# Tuning a minibinder against a Pseudomonas COG4315 lipoprotein

The target is a predicted COG4315 family lipoprotein from Pseudomonas, or possibly one domain of it: MRLLPYLALLSLCSLSACGSAMAPATSAQTDKGPVLVDGKGMTLYTFERDKNGQSLCNGNCLQKWPALLAPDGAQPHGDWTVITRRDGALQWAYKGQPLYTWYQDSKPGETTGDNEGDVWHLARP

The starting design is an 88-residue minibinder: QKLARKLTKEELIQLYEAMQEMYADLKKKYGKDAKNPKNRRKLRRLRRVARQNRRAYRRFLKAGGSEEEKRKLQKILEENDKEVFDQF

A model of the two together, with the target as the first chain:
């Protein structure tokens, strides 16, 4: 009986704590230094043309650079904020910079999107 | 996700401001070597799309953000965003 009330409270607190502990990205070392990576270890990038916390990568751009999507109800925390994309999806931003992956990176550790078109850059911790 | 959603007045204002700022940065970037023919073409394009956006934005503001002018502004912003992306 006592374990069920504590488990329920711990579950609610764990969900809140897991929300904080479930940062959308972590740091990983690469041959180009430390980068942010997503939950699958895939390198994250910023788009130089994004301004004022707005994503300007839409349409065909998204086919090449998938947005780092935030789940419904995601809350900002520390340097992490959530933006609403034009299509209504939520996207994570780090230090005001929306984050993306690169469709041609095939496995963790690859950084082949760096300097693509002179406007795509590795996301740094 | 399937079709572009209708943006709110506030979202359209933020999008317009972000796009005009991005165009200003690109004009500065390509203006450093304006003798390059590719850069001259890009600069002409950037000036045109910035002007088109500004004119649509002024009409939107003058109309008090009416639903009709919201739709027109959003269409122009999206078309010009695609044009710049496809060519830069």
């Amino acid at each position: 009986m006592r374990l069920l009330p504590y488990l329920a409270l711990l579950s609610l607190c764990s969900l809140s704590a897991c929300g904080s502990a479930m940062a959308p990205a972590t740091s990983a070392q690469t041959d180009k230094g430390p980068v942010l990576v997503d939950g699958k270890g895939m390198t994250l990038y910023t788009f130089e043309r994004d301004k004022n916390g707005q994503s300007l990568c839409n349409g065909n751009c998204l086919q090449k650079w998938p947005a780092l999507l935030a789940p419904d109800g995601a809350q900002p925390h520390g340097d992490w904020t959530v933006i609403t994309r034009r299509d209504g999806a939520l996207q994570w931003a780090y230090k005001g910079q929306p984050l993306y992956t690169w469709y041609q990176d095939s496995k963790p550790g690859e950084t082949t999107g760096d300097n693509e078109g002179d406007v795509w850059h590795l996301a740094r911790p | 996700q399937k079709l572009a959603r209708k943006l709110t007045k506030e979202e359209l204002i933020q999008l317009y401001e972000a796009m005009q700022e991005m165009y200003a940065d690109l004009k500065k970037k390509y203006g450093k070597d304006a003798k390059n023919p590719k850069n001259r073409r890009k600069l002409r394009r950037l000036r045109r799309v910035a002007r088109q956006n500004r004119r649509a934005y002024r009409r939107f503001l003058k109309a008090g953000g009416s639903e009709e002018e919201k739709r027109k502004l959003q269409k122009i912003l999206e078309e010009n965003d695609k044009e710049v992306f496809d060519q830069f």

The site is mostly loops. The binder's helix 1 lies along the target's Arg49, Lys51, Asn52, Gln54 and Leu56. On another target loop, Arg86 meets the binder's Arg5, Leu7 and Leu15 and forms a salt bridge with Asp81 of helix 3. Near the binder's C-terminus, Phe85 rests on target Cys61.

All structures and shifts in binding here are computed, not measured. Each candidate is built from the running best and compared with it.

## Helix 1 and the target loops beside it

The first candidate is E11H, at a helix 1 glutamate that only grazes target Thr84. So here's the deal with this variant: it is predicted to bind worse. It has no reliable modelled placement, so contacts cannot explain the loss. The starting design stays.

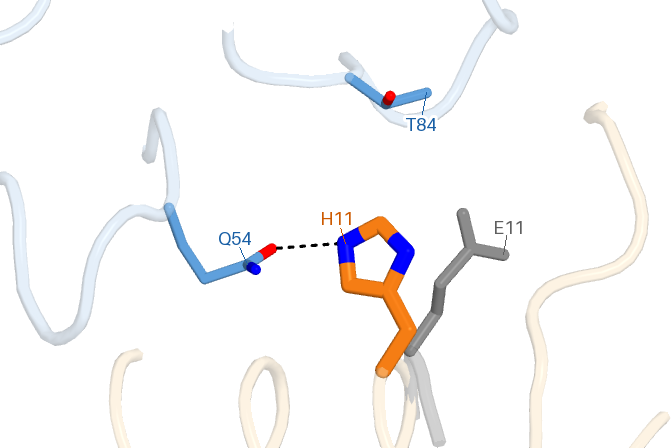
E11H near target Gln54 and Thr84, with the old side chain gray, the new one orange and target residues blue. Here and below, any dashes link polar atoms that lie close in one sampled model; the text goes by what most predictions agree on, which may be fewer bonds.

One helical turn along, Q14Y replaces a glutamine in marginal contact with target Gln54. Following this change, the binder is expected to bind more weakly. The model cannot place this candidate with confidence either, leaving the cause open, and Gln14 is kept.

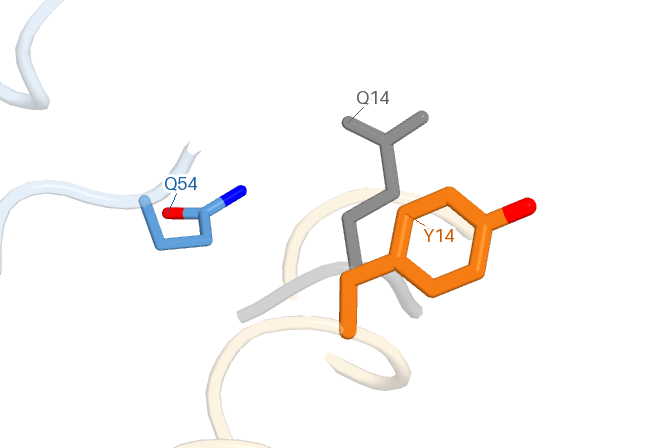
Q14Y beside target Gln54.

L15R swaps out a leucine that rests against target Arg86. In terms of predicted binding, it is a large step backward from the running best. No dependable pose emerges, but putting a positive charge beside a target arginine plausibly trades useful packing for repulsion.

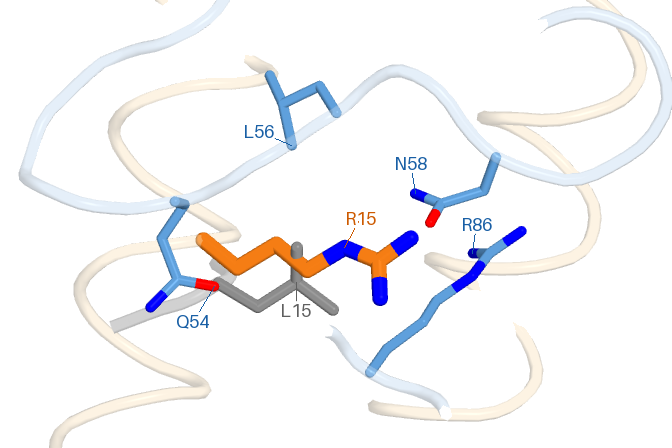
L15R with target Gln54, Leu56, Asn58 and Arg86.

M19L changes the helix 1 methionine lying on target Leu56. The deal with this one is that it binds better in the prediction, and it becomes the running best. Leu19 keeps the same partner, while binder Phe85 picks up target Phe47 and binder Arg5 loses touch with target Asp87. Leucine is less flexible than methionine, so it may make this hydrophobic contact at a smaller cost in freedom of movement.

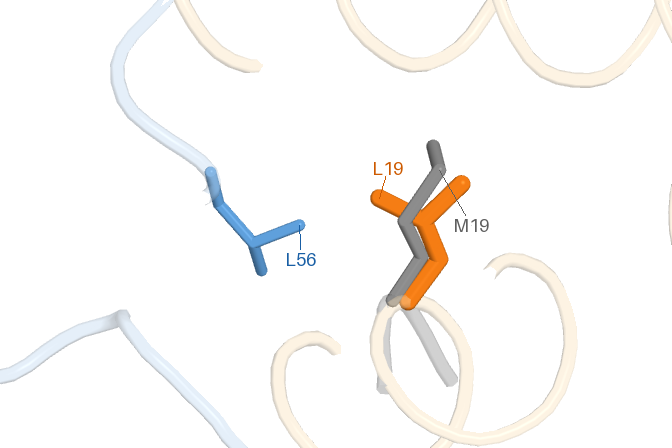
M19L next to target Leu56.

On that background, E11Y revisits the glutamate at the fringe of target Thr84. Following E11Y, computed binding is weaker. Tyr11 reaches target Arg86, but binder Leu15 loses its contact with that arginine, and binder Arg5 comes off target Gly88. The ring seems to displace existing packing, so its new contact brings no net benefit. Glu11 stays.

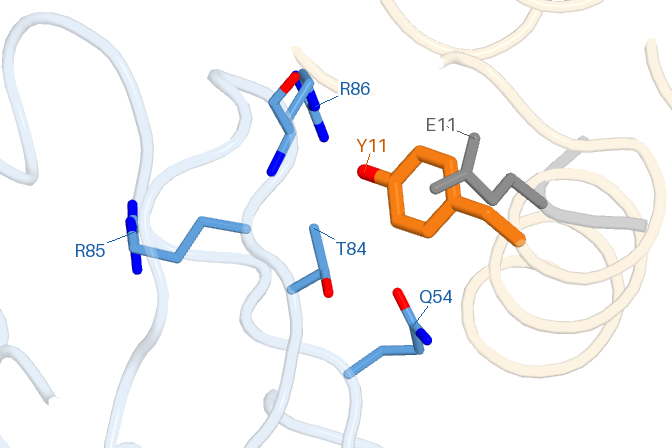
E11Y among target Gln54, Thr84, Arg85 and Arg86.

Farther down helix 1, L26I alters a leucine that hardly reaches target Arg49. For predicted binding, this is an improvement over the running best, and it is carried forward with M19L. Ile26 now sits against that arginine, and binder Ala18 gains contact with target Leu56. Isoleucine branches closer to the backbone, which may put its bulk where the hydrocarbon part of the arginine can use it.

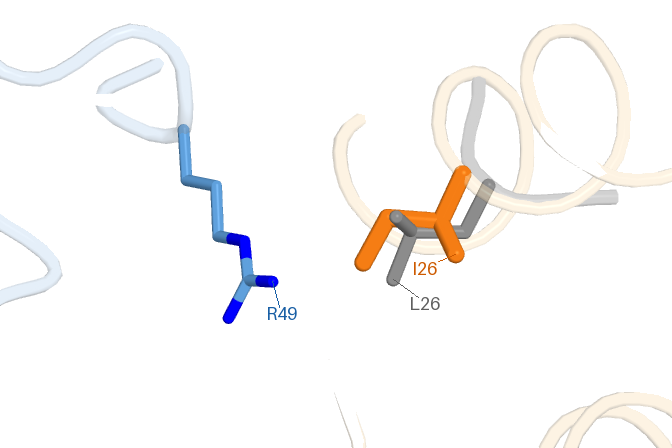
L26I beside target Arg49.

## Around the target's Arg86 loop

L15I makes the same swap at the leucine leaning on target Arg86. Here the story is that the variant is predicted to bind worse, so it is set aside. Ile15 still touches the arginine, and the contacts offer no explanation for the difference.

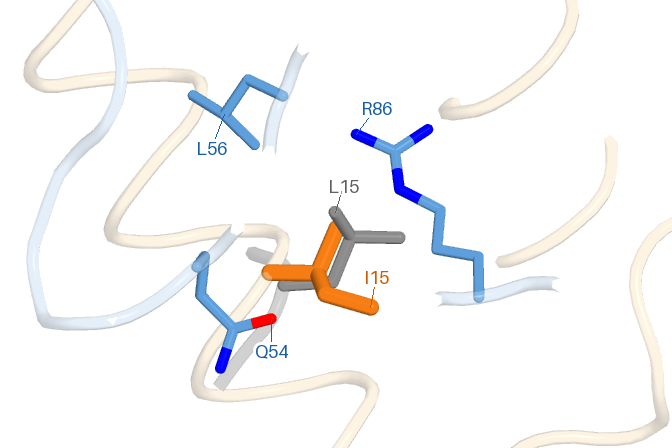
L15I with target Gln54, Leu56 and Arg86.

R5K/L15S changes two residues facing this loop. In the running best, binder Arg5, in the N-terminal loop, hydrogen-bonds to the backbone of target Arg85 and lies against target Asp87 and Gly88, while binder Leu15 contacts target Arg86. Following the pair, modelled binding is far weaker. There is no trustworthy pose. Serine gives up most of leucine's nonpolar surface, but this candidate cannot separate the two changes.

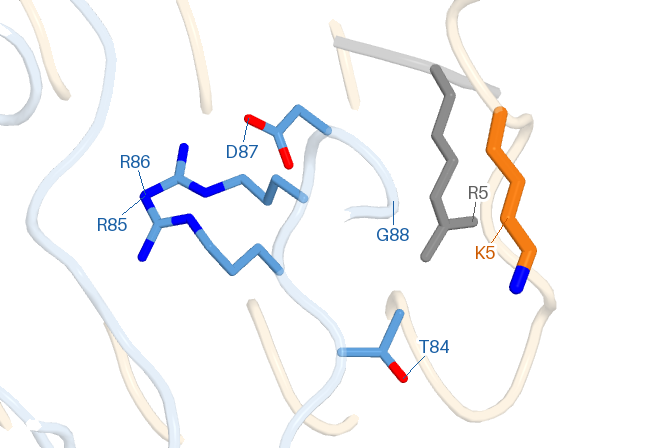
R5K from R5K/L15S, laid onto the earlier design's pose, with target Thr84 through Gly88.

R5K alone replaces that same loop-contacting arginine and leaves Leu15 in place. In terms of expected binding, it is a long step backward, again without a reliable pose. The lysine is therefore enough to do serious damage, and the serine's share remains unknown. Charge is preserved, so arginine's reach and its flat, hydrogen-bonding guanidinium group are probably what matter.

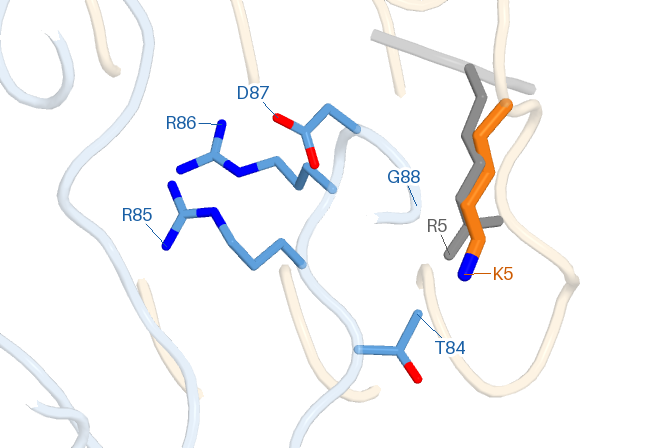
R5K alone, laid onto the earlier design's pose, with target Thr84 through Gly88.

L15I/E78I pairs the swap at Leu15, which lies on target Arg86, with one at a helix 3 glutamate that only brushes the same arginine. So here's the deal with this pair: it is predicted to bind far better, and both changes join the running best.

The binder shifts its pose. Ile15 stays on target Arg86, while Ile78 nestles against target Arg86 and Asp87 and hydrogen-bonds through its own backbone to target Asn58. Binder Leu19 also reaches Arg86, and target Thr84 gains packing from binder Leu7 and a hydrogen bond from binder Glu11.

Since L15I alone loses on the same background, adding E78I is what turns the result around. It likely helps by offering nonpolar surface and removing a negative charge near target Asp87. E78I is not tested alone, so whether Ile15 helps in the new pose is unknown.

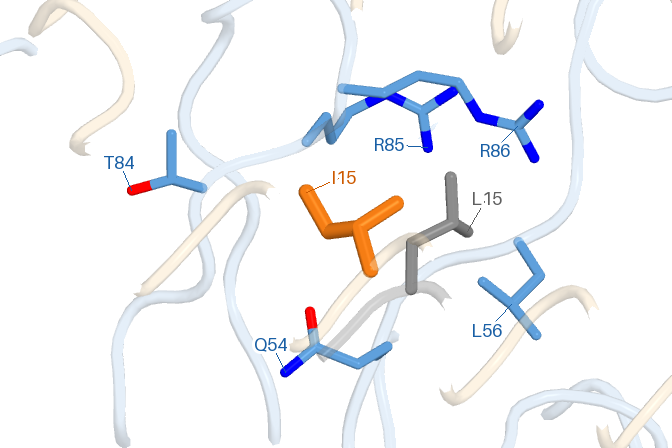
L15I from L15I/E78I, with target Gln54, Leu56, Thr84, Arg85 and Arg86.

## Helix 3 and the binder's terminal loops

D81H/F88Y replaces an aspartate that hydrogen-bonds to target Asn58 and forms a salt bridge with target Arg86, plus the terminal phenylalanine, whose backbone bonds to target Arg49. Following these changes, the binder is predicted to bind much more weakly. His81 contacts target Leu56 and hydrogen-bonds to its backbone and to Arg86, and Tyr88 keeps the terminal bond. However, the pose moves, binder Leu7 leaves target Thr84 and Arg86, and binder Glu11 loses its hydrogen bond. The missing salt bridge is a reasonable suspect, though neither change is isolated.

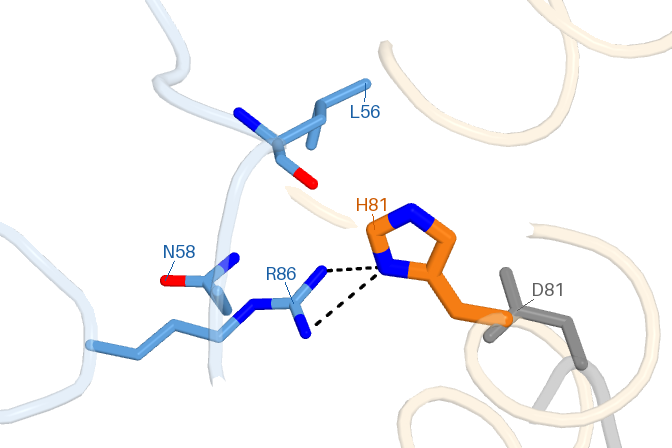
D81H with target Leu56, Asn58 and Arg86, the old binder laid onto the new pose.

K2R/Q74I changes a loop lysine with no lasting target contact and a helix 3 glutamine that hydrogen-bonds to the backbone of target Arg86. In computed binding, this is a major step down from the running best. Arg2 gains a salt bridge to target Asp72, but Ile74 scarcely meets Arg86. Binder Ile78 also loses target Asn58 and Asp87, and binder Lys82 comes off target Gly59. A peripheral salt bridge apparently cannot make up for a loosened helix 3, although either change could contribute.

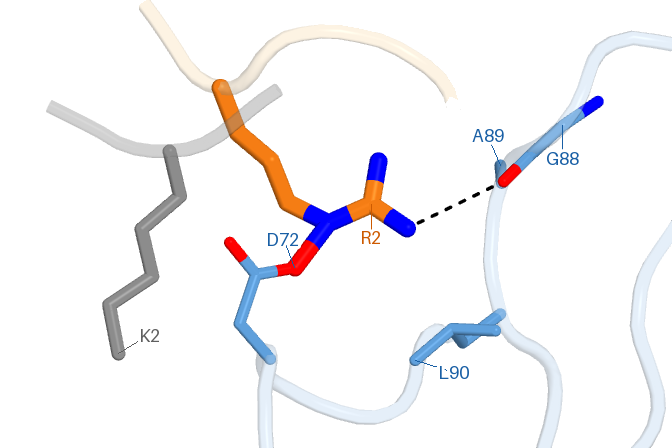
K2R with target Asp72, Gly88, Ala89 and Leu90, the old binder laid onto the new pose.

R5I replaces an arginine that, in the running best's pose, hydrogen-bonds to target Thr84 and rests on target Leu90. The upshot for this variant is far worse predicted binding. Ile5 settles on target Asp87 in a shifted pose. Binder Glu11 and Gln14 gain contacts, but binder Leu7 loses target Thr84, and binder Leu19 and Gln74 lose target Arg86. Together with R5K, this suggests that neither charge nor nonpolar bulk alone can stand in for arginine.

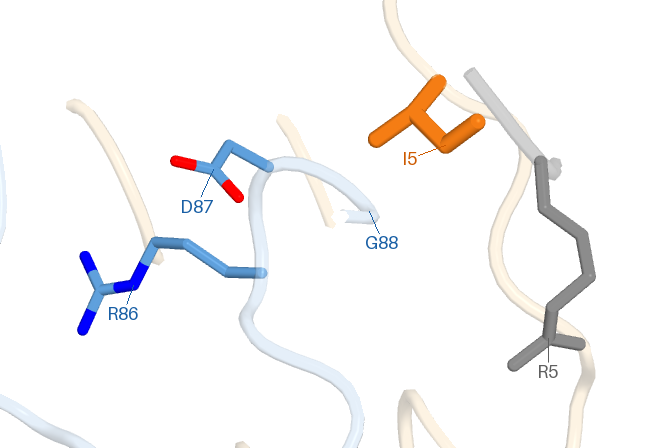
R5I with target Arg86, Asp87 and Gly88, the old binder laid onto the new pose.

I78Q puts an amide in place of the isoleucine that sits against target Arg86 and Asp87 and bonds through its backbone to target Asn58. Following I78Q, expected binding is far weaker. Gln78 finds no stable partner, the pose moves, and binder Leu7 and Glu11 lose their hold on that target loop. Glutamine is uncharged too, so isoleucine's value probably lies in its packing as well as in any relief from glutamate's charge.

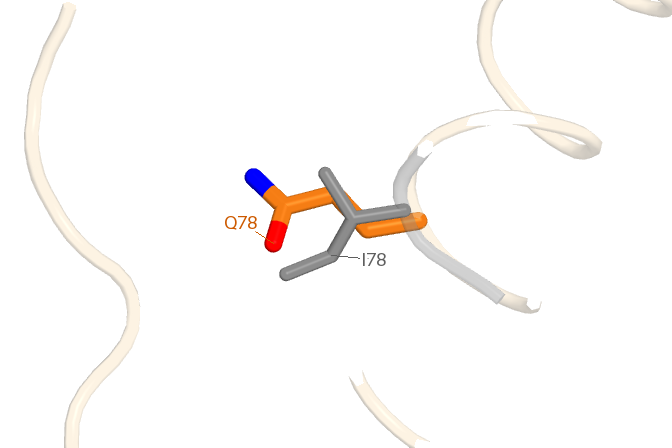
I78Q, with the old binder laid onto the new pose and no target residue near enough to draw.

## Polar contacts and their neighbors on helices 1 and 3

E11R reverses the charge of the glutamate that now hydrogen-bonds to target Thr84. In terms of predicted binding, it falls far behind the running best. No convincing pose is available, but a long positive side chain may suit the neighborhood of target Arg85 and Arg86 poorly. Histidine, tyrosine and arginine are all bulkier than glutamate and lack its negative charge, and each fares worse.

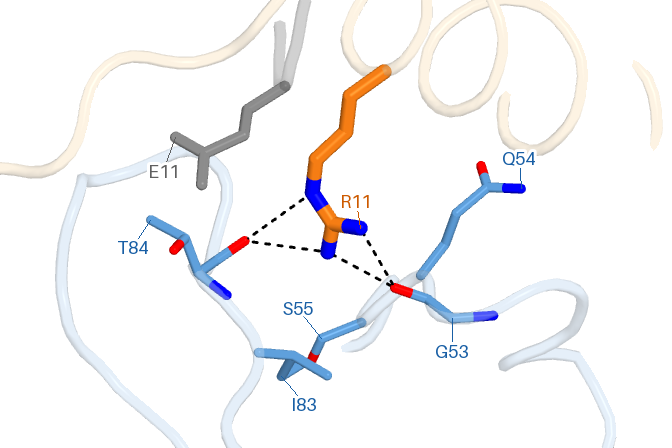
E11R with target Gly53, Gln54, Ser55, Ile83 and Thr84.

Y30F/L77M changes a helix 1 tyrosine that skims target Arg49 and a helix 3 leucine whose backbone hydrogen-bonds to target Arg86. Here's the deal with this candidate: modelled binding is much worse. Phe30 remains marginal, and Met77 keeps only a faint contact with Arg86. Binder Ile78 loses its bond to target Asn58, and binder Lys82 loses target Gly59 and Asn60. The losses cluster on helix 3, hinting that side chain 77 helps position the backbone, but Y30F cannot be ruled out.

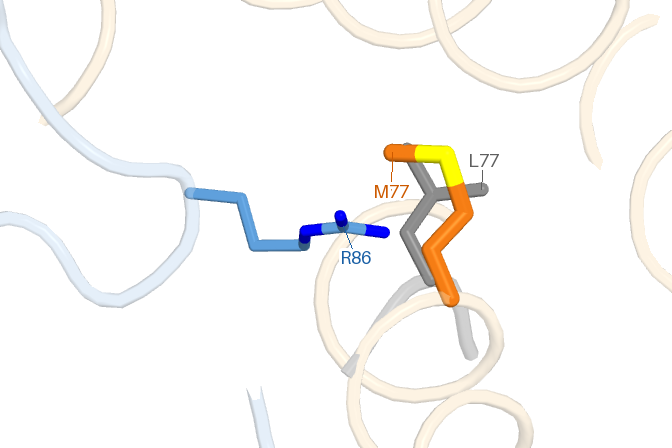
L77M from Y30F/L77M, beside target Arg86.

Q74R alters the glutamine bonded to the backbone of target Arg86. Following this change, the binder is computed to bind far more weakly. Arg74 keeps the bond, binder Glu11 and Gln14 gain packing, and binder Lys29 no longer sits close to the like-charged target Arg49. Against that, binder Leu7 loses target Thr84 and binder Leu19 loses Arg86. Extra positive charge near that arginine may disturb the fit, though these mixed contacts do not fully explain so large a drop.

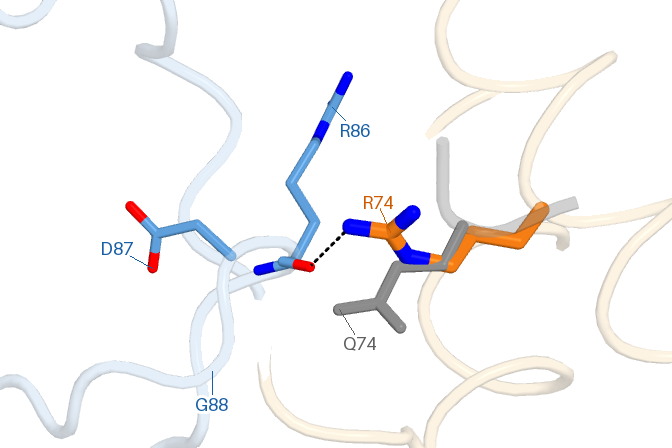
Q74R with target Arg86, Asp87 and Gly88.

E21R replaces the helix 1 glutamate that hydrogen-bonds to target Asn52. As far as predicted binding goes, it is a big step backward. Without a reliable pose the reason is a guess, but arginine cannot accept hydrogen bonds as glutamate does, and it brings positive charge close to target Lys51.

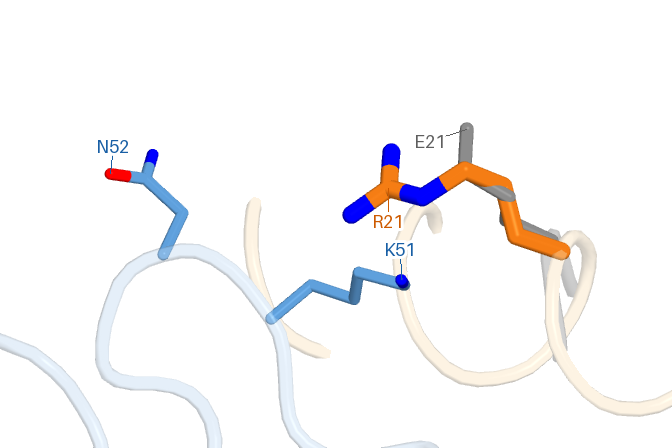
E21R near target Lys51 and Asn52.

I78M/F88V changes the isoleucine contacting target Asn58, Arg86 and Asp87, along with the phenylalanine whose backbone bonds to target Arg49. The deal here is that the variant is predicted to bind far worse, so the running best stands. Met78 keeps the packing but lacks the bond to Asn58, Val88 has no persistent contact, and binder Lys82 loses target Gly59 and Asn60. Either change could be unseating the binder's C-terminal stretch.

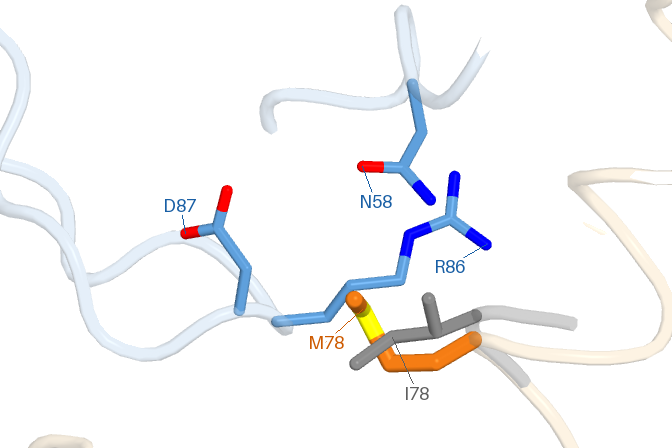
I78M from I78M/F88V, with target Asn58, Arg86 and Asp87.

## The interface as a whole

The overall best design carries L15I/M19L/L26I/E78I: QKLARKLTKEELIQIYEALQEMYADIKKKYGKDAKNPKNRRKLRRLRRVARQNRRAYRRFLKAGGSEEEKRKLQKILIENDKEVFDQF

It is predicted to bind far better than the starting design, and its interface is modelled with confidence.

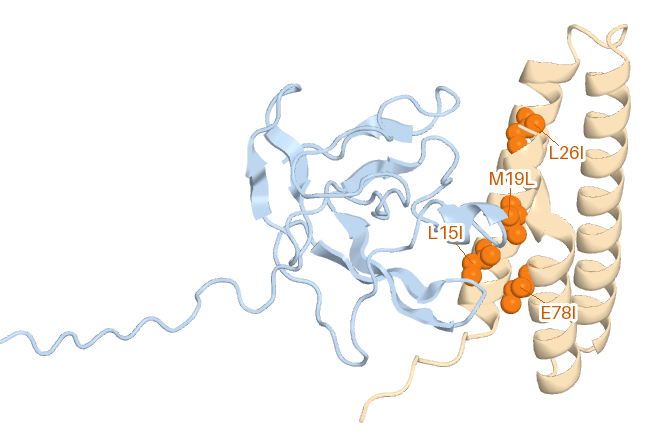
The final complex, with the target pale blue, the binder pale orange and side chains that differ from the start as orange spheres.

The predictions favor a binder that surrounds target Arg86 with both nonpolar and polar partners. Binder Leu7, Ile15, Leu19 and Ile78 supply the packing, Asp81 the opposite charge, and Gln74 and the backbone of Leu77 the hydrogen bonds. Isoleucine is the favored residue at 78, whereas Ile15 is supported only in its company. Next door, target Thr84 is best served by binder Arg5 and Glu11.

Along helix 1, the models prefer branched hydrophobic side chains, with Leu19 on target Leu56 and Ile26 on target Arg49, and they favor keeping Glu21 by target Asn52. Binder Asp25 and Asp86 pair with target Lys51 and Lys64 respectively, and binder Phe85 covers target Phe47, Leu56, Cys57 and Cys61, though no candidate tests those binder positions.

The predictions argue against new arginines at binder positions 11, 15, 21 and 74, which face an already basic site. They also disfavor replacing Arg5, even with lysine, putting a polar side chain at 78, or gaining an outlying contact at the expense of the packing and backbone hydrogen bonds around target Arg86 and Asn58.